Client: The surface this minibinder covers is a patchwork of helices and loops, with methionines and tyrosines set among polar and acidic side chains. The target is a host cell surface-exposed lipoprotein from Allisonella.

Target sequence: MKKIYLALGLTAILLLNAGCGGSEGTGGIGGDARPETMQEQALHDDSVSVEYINALINGIEYAENMHMSKHDVYEQLCSPYGENFSEDAAAWAVAHMSDIDWKANALATAKTYRNDMHMSRNEVYEQLTSDSGENFTKEEADYAVAHMDDPDNAENSEGTN

Starting binder: GMIEYLQNPTFADEEAWLKFVRHVAEEISRLADEAEEAKKKGDKEKAELLLAQISFVFKNLEKLVATYPDNEEAKNIYEKIKEKVEKVAS

Co-folded model of the target and the binder:
């Protein structure tokens, strides 16, 4: 029930996207106007084991909904305290998450620390990069702290999200 | 998956637990911002959906922070998120 309810909230957005294709057999799959991404191809690859596909599905959920770093998604997937996938499946999964913008995850995380937790720029950077913190790369953290104070008016003047 | 993990998480130590507390709080904070925007735009259906998601995740945050009730950072996170949730729900 709760799984379905929360998934229904997120899935309601996904179901609308799936329905707008009008062709359920090929809805999110290629054969239309654009080529599929590596991530999309991997999700439909019949030659890949269910273990690996399930790790990929779970990895996407963590990255999209909790804005985790690539490293922390890997750890969550294969940790016996997490999802307990094999290390090979977790590694394969994060290598195929091509549609995740990891630096955007770092930016979203930085904004929470900055605006909700009132951290200094240096504290945000340290929280983003440390092993005990968010474990983002230096490049991702550099991007995040460079943009976390950008005004919302630029977003509003362009219209929408 | 993530939803099942959120309801019954396990952790190697307090550090891992605190990292997950932070992730859950970040999710609630972003949902609250979206719900506030939906309310401002008059999108009642979206706002109700987001408030239901917030309620579910926040109840799990309450349970989660009780695991280490003396952790000061988690207490601070919980209080700030609780205030934000109450504001958007009013």
């Amino acid at each position: 029930m709760k799984k379905i309810y929360l998934a229904l909230g997120l899935t309601a957005i996904l179901l609308l996207n799936a329905g707008c294709g009008g062709s359920e057999g090929t809805g999110g799959i290629g054969g239309d106007a654009r080529p599929e991404t590596m991530q999309e191809q991997a999700l439909h690859d019949d030659s890949v084991s269910v273990e690996y596909i399930n790790a990929l599905i779970n990895g996407i959920e963590y990255a999209e909904n909790m804005h985790m770093s690539k490293h922390d998604v890997y750890e969550q997937l294969c940790s016996p305290y997490g999802e307990n996938f094999s290390e090979d499946a977790a590694a394969w999964a994060v290598a195929h998450m091509s549609d995740i913008d990891w630096k955007a995850n770092a930016l979203a995380t930085a904004k929470t620390y900055r605006n909700d937790m009132h951290m200094s720029r240096n504290e945000v950077y340290e929280q983003l990069t440390s092993d005990s913190g968010e474990n983002f790369t230096k490049e991702e953290a550099d991007y995040a702290v460079a943009h976390m104070d950008d005004p919302d008016n630029a977003e509003n003047s362009e219209g929408t999200n | 998956g993530m939803i099942e993990y959120l309801q019954n998480p396990t952790f190697a130590d307090e550090e891992a637990w605190l990292k997950f507390v932070r992730h859950v709080a970040e999710e609630i904070s972003r949902l609250a911002d979206e719900a506030e925007e939906a309310k401002k735009k008059g999108d009642k259906e979206k706002a109700e959906l987001l408030l239901a998601q917030i309620s579910f995740v926040f109840k799990n945050l309450e349970k989660l922070v009780a695991t280490y009730p003396d952790n000061e950072e988690a207490k601070n996170i919980y209080e700030k998120i609780k205030e934000k949730v109450e504001k958007v729900a009013s």

Consultant: All the structures and outcomes here are computed predictions, judged at the interface, rather than measurements. The starting binder has four helices, and helix 2 supplies much of the contact.

Client: Is binding lower or higher after Q7M/E26G in the binder?

Consultant: Far lower, by prediction. Gln7 has no steady contact, while Glu26 in helix 2 rests against target Thr112. The variant cannot be placed reliably on the target. Glycine may loosen the helix, but the two substitutions cannot be judged separately.

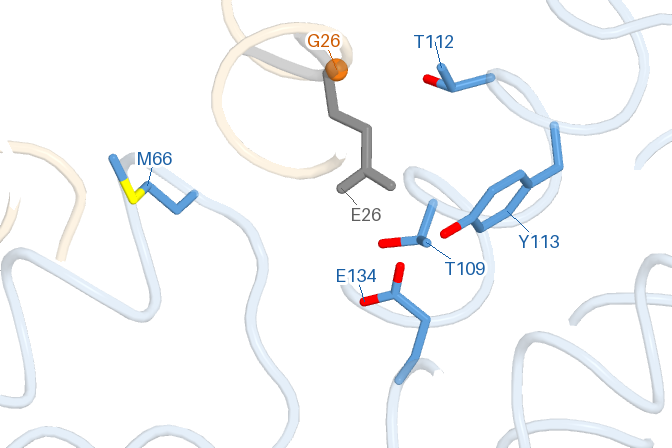
E26G, laid onto the earlier pose, with the old side chain gray, the new residue orange, and target residues including Thr112 and Glu134 blue. Only one of the repeated predictions is pictured each time, with dashes for its possible hydrogen bonds; the description keeps to bonds found in a majority of the models.

Client: Does K80I undermine what the starting design does well?

Consultant: No, it is predicted to build on it, and is carried forward. In helix 4, Lys80 lies against target Met117, whereas Ile80 lies against target Asp116. Binder Glu26 also gains a hydrogen bond to target Tyr113. A shorter, less flexible side chain may settle better here.

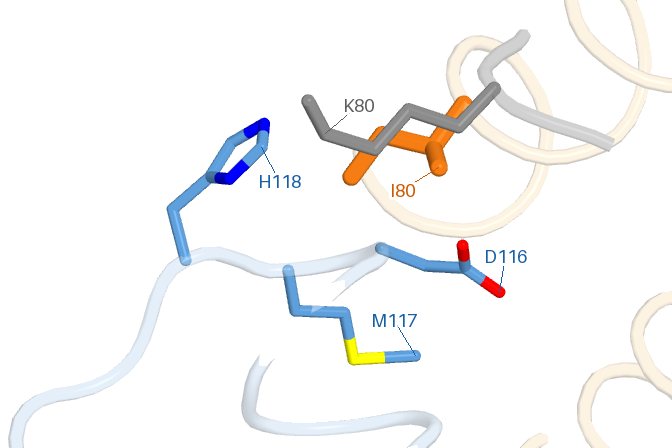
K80I beside target Asp116, Met117 and His118.

Client: Does G1Y/F11W compromise binding relative to the best design so far?

Consultant: Yes, severely, in the predictions. The backbone of Gly1 hydrogen-bonds to target Glu83, and Phe11 grazes target Tyr81. With both loop residues enlarged, no dependable binding arrangement emerges. Crowding at either site is a possible cause.

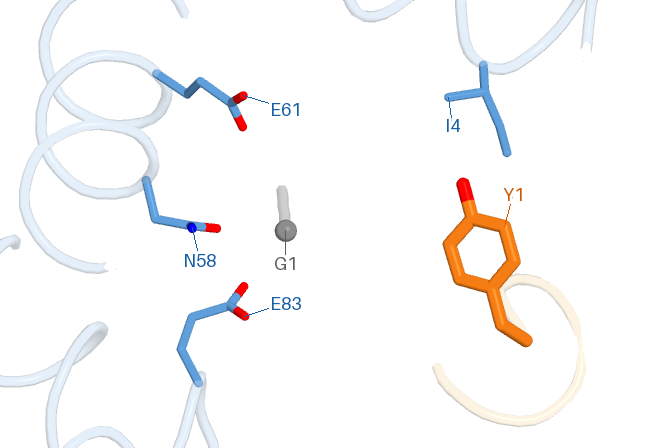
G1Y, laid onto the earlier pose, near target Asn58, Glu61 and Glu83.

Client: How does T10R/E27W change binding?

Consultant: It boosts predicted binding, and both substitutions stay. Thr10 hydrogen-bonds to the backbone of target Tyr81, while Arg10 lies against that tyrosine and bonds to the backbone of target Gly82. Glu27 only brushes target Asn65 and Met66, but Trp27 packs against them, plausibly because a broad ring suits methionine. The binder shifts, and its Glu26 leaves target Tyr113 and Glu134 for His67 and Thr109. Either substitution, or both, could be responsible.

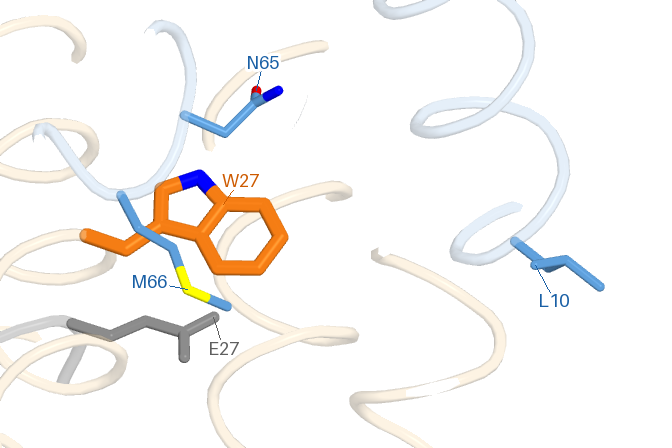
E27W with target Leu10, Asn65 and Met66.

Client: Does binding go up or down with L49M?

Consultant: Neither; the prediction is essentially the same, so Leu49 stays. This helix 3 leucine skims target Leu16. Methionine makes fuller contact, but binder Arg30 loses its contact with target Ala108, which may offset the gain.

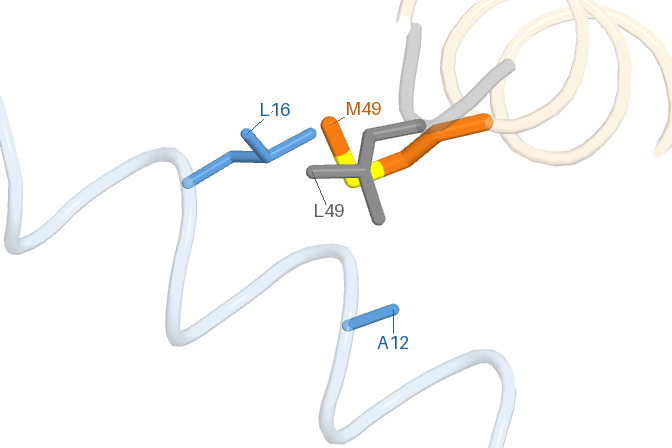
L49M near target Ala12 and Leu16.

Client: Does K84N undermine the best design so far?

Consultant: Yes, it is expected to weaken binding. Lys84 in helix 4 forms a salt bridge with target Asp116, while the shorter, neutral asparagine makes no lasting contact. Helix 2 both gains and loses contacts, but the missing charge pair is the simplest explanation.

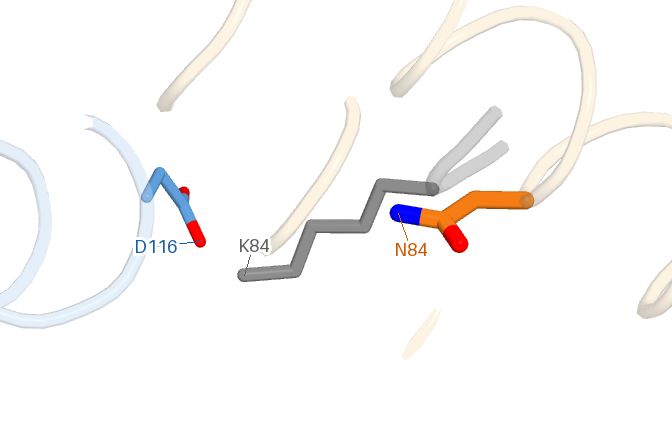
K84N with target Asp116.

Client: Is binding compromised by K59G?

Consultant: No, it is predicted to match the best design so far, which keeps Lys59. Neither residue at this helix 3 position has a steady partner on the target, which probably explains the indifference.

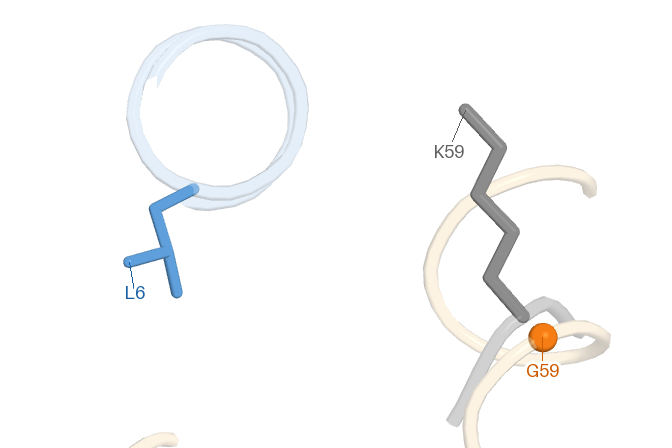
K59G with target Leu6.

Client: Briefly, what does R22N/E26R do to binding?

Consultant: It erodes modelled binding. Arg22 hydrogen-bonds to the backbone of target Ser132, whereas Asn22 hardly reaches the surface. Replacing Glu26 with arginine trades a hydrogen bond to target His67 for one to target Thr109 and a salt bridge with target Glu134. However, the binder shifts, and its Ser29 loses hold of target Thr112. The new salt bridge apparently cannot cover the combined cost.

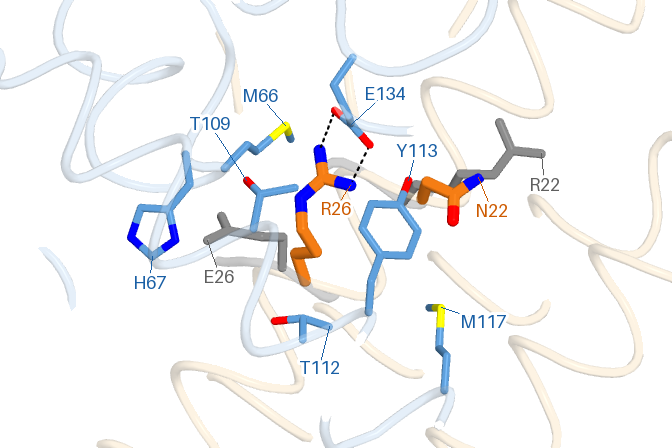
R22N/E26R among target His67, Thr109, Thr112 and Glu134.

Client: Is binding lower or higher after E26V?

Consultant: Higher, as computed, and valine is carried forward. It gives up glutamate's hydrogen bond to target His67 but still packs against His67 and Thr109, and adds target Thr112. Binder His23 also gains a hydrogen bond to target Glu134. A compact nonpolar side chain probably suits the threonines' methyl groups.

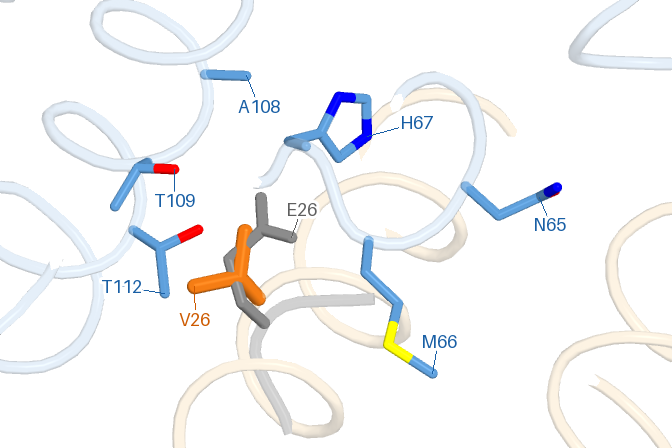
E26V with target His67, Thr109 and Thr112.

Client: Does I77K undermine what this design does well?

Consultant: Yes, predicted binding falls sharply. Ile77 in helix 4 sits against target Met117. With lysine, the binder moves and this position meets target Tyr81 instead. Putting a charge into a hydrophobic contact likely upsets the seating.

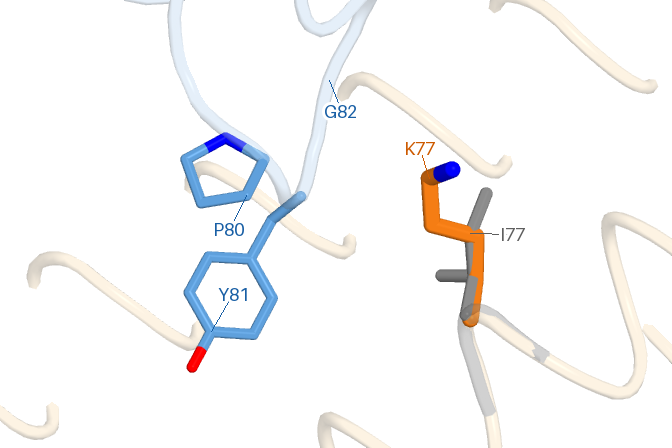
I77K, with the old binder laid onto the new pose, near target Pro80, Tyr81 and Gly82.

Client: Does R22L compromise binding?

Consultant: No, it matches the best design so far in the predictions, and Arg22 stays. Leucine loses arginine's hydrogen bond to the backbone of target Ser132 and only brushes target Tyr113, Met117, Gln127 and Glu134. That bond appears dispensable.

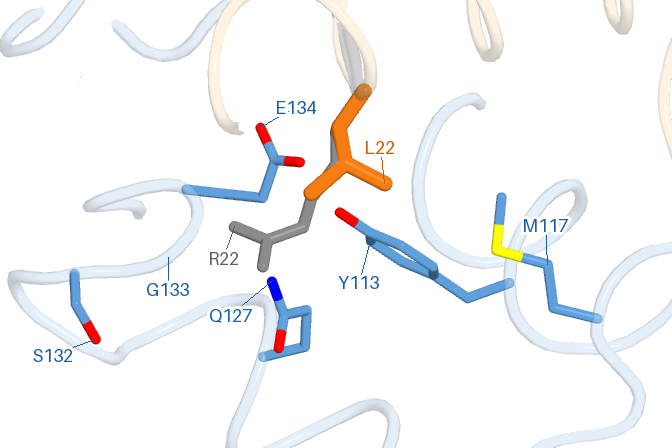
R22L with target Tyr113, Met117, Ser132 and Glu134.

Client: How, in short, does W27T/Q53Y change binding?

Consultant: It erodes predicted binding badly. Trp27 covers target Asn65 and Met66, and Gln53 in helix 3 lightly touches target Ile13 and Leu14. The variant has no trustworthy placement. Losing the large ring is a plausible cause, though Tyr53 could also interfere.

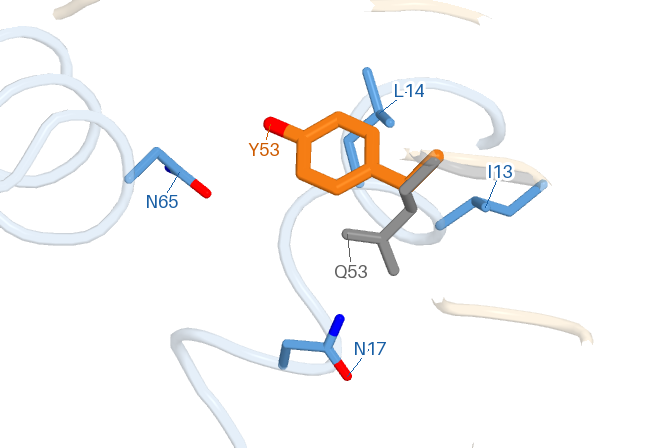
Q53Y, laid onto the earlier pose, near target Ile13, Leu14, Asn17 and Asn65.

Client: Does R22Y lower binding or raise it?

Consultant: Neither; modelled binding is about the same, so Arg22 remains. Tyrosine exchanges the bond to target Ser132 for packing against target Tyr113 and Met117, and the backbone of binder Gly1 gains a hydrogen bond to target Glu83. Position 22 seems to accept quite different chemistries.

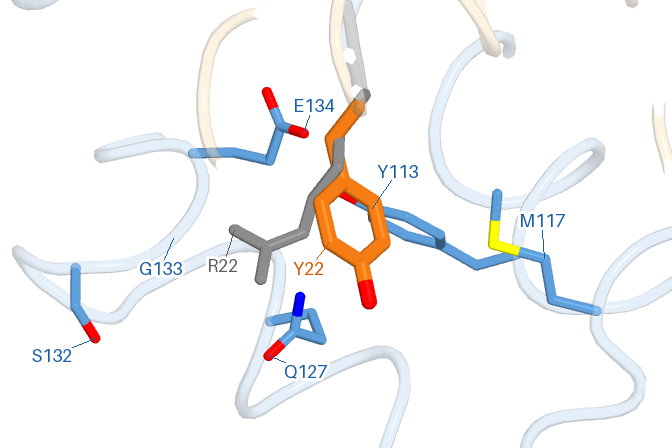
R22Y beside target Tyr113, Met117 and Ser132.

Client: Does L50S/I80H undermine the best design so far?

Consultant: No, it is predicted to keep pace, though it isn't carried forward. Position 50 in helix 3 has no steady target contact either way. The binder shifts, but His80, like Ile80 in the best design so far, packs against target Asp116 and Met117, and it adds a hydrogen bond to that aspartate's backbone. Preserved packing may be what counts.

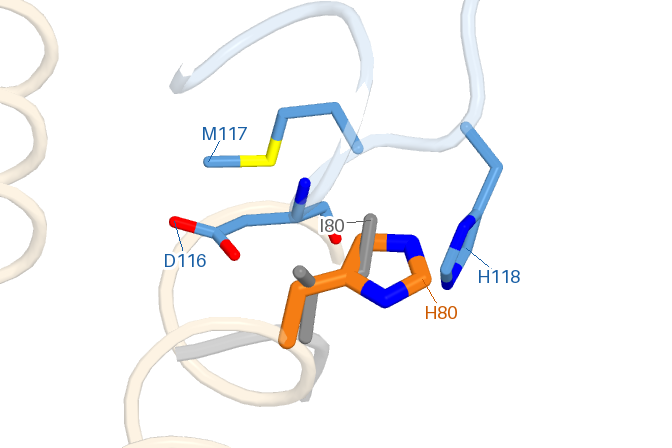
I80H beside target Asp116, Met117 and His118.

Client: Is binding compromised by F11M/F20V?

Consultant: Yes, the computed loss is large. Met11 lacks Phe11's faint contact with target Tyr81, while Val20 in helix 2 still meets target Met66, as Phe20 does. The binder shifts, and its Tyr5 and Arg10 lose their hydrogen bonds to the backbone of target Tyr81 and Gly82. One or both rings may brace the binder in position.

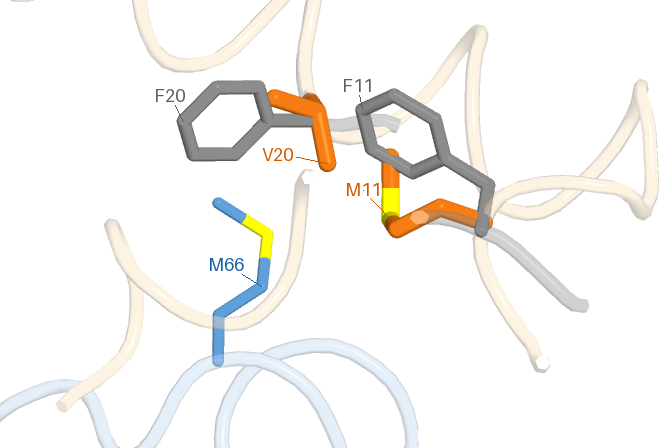
F11M/F20V, with the old binder laid onto the new pose, and target Met66.

Client: What does V26L/S29E do to binding?

Consultant: It greatly erodes expected binding. Val26 nestles against target His67, Thr109 and Thr112, and Ser29 hydrogen-bonds to target Thr112 and Asp116. No reliable complex is predicted for the variant. Glu29 may repel that aspartate, or Leu26 may fit poorly, and this pair cannot tell us which.

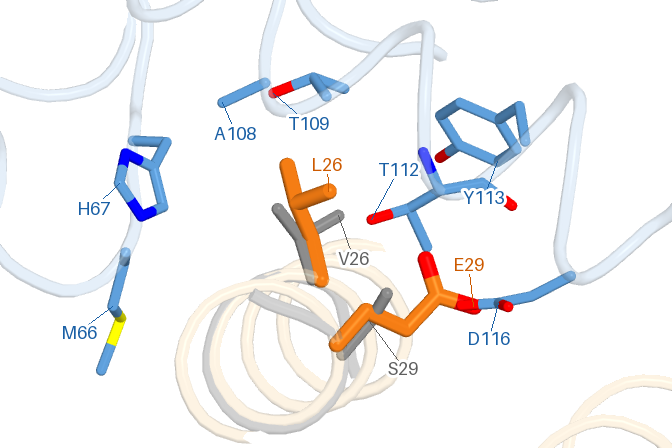
V26L/S29E, laid onto the earlier pose, with target His67, Thr109, Thr112 and Asp116.

Client: Which design is best overall?

Consultant: The one carrying T10R/E26V/E27W/K80I. It is predicted to bind far better than the start, with a confidently modelled interface.

Its sequence: GMIEYLQNPRFADEEAWLKFVRHVAVWISRLADEAEEAKKKGDKEKAELLLAQISFVFKNLEKLVATYPDNEEAKNIYEIIKEKVEKVAS

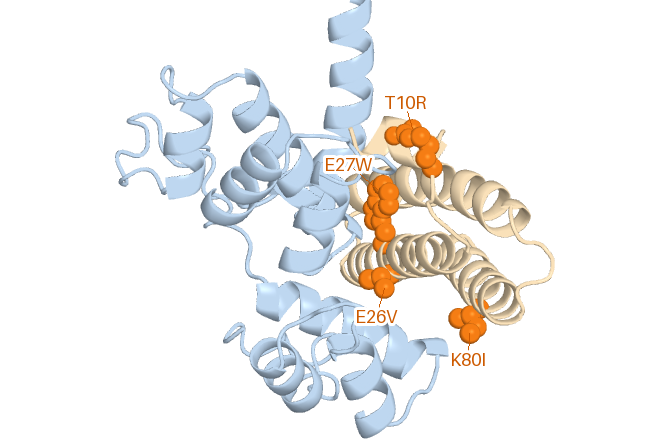
The whole final complex, with the target pale blue, the binder pale orange, and side chains that differ from the start as orange spheres.

Client: What does this target want from a binder?

Consultant: The predictions favor close nonpolar packing supported by well-placed polar contacts. On helix 2, that means a compact valine at 26 against target His67, Thr109 and Thr112. They also favor designs with Phe20 and Trp27 against target Met66, a small hydrogen-bonding Ser29 by target Thr112 and Asp116, and Arg10 along target Tyr81, although each of those is varied only in a pair. Binder Met2, Tyr5, Lys19 and His23 also form the interface, but no variant tests them.

On helix 4, they favor hydrophobic Ile77 against target Met117, isoleucine or perhaps histidine at 80, and positive Lys84 opposite target Asp116. Positions 22, 49 and 59 tolerate the single substitutions tried, with no predicted gain.

They disfavor lysine at 77 and losing the salt bridge at 84. Less certainly, since the evidence comes from pairs, they argue against glycine or longer side chains at 26, an acid at 29, smaller residues at 20 and 27, and extra bulk at 1 and 11.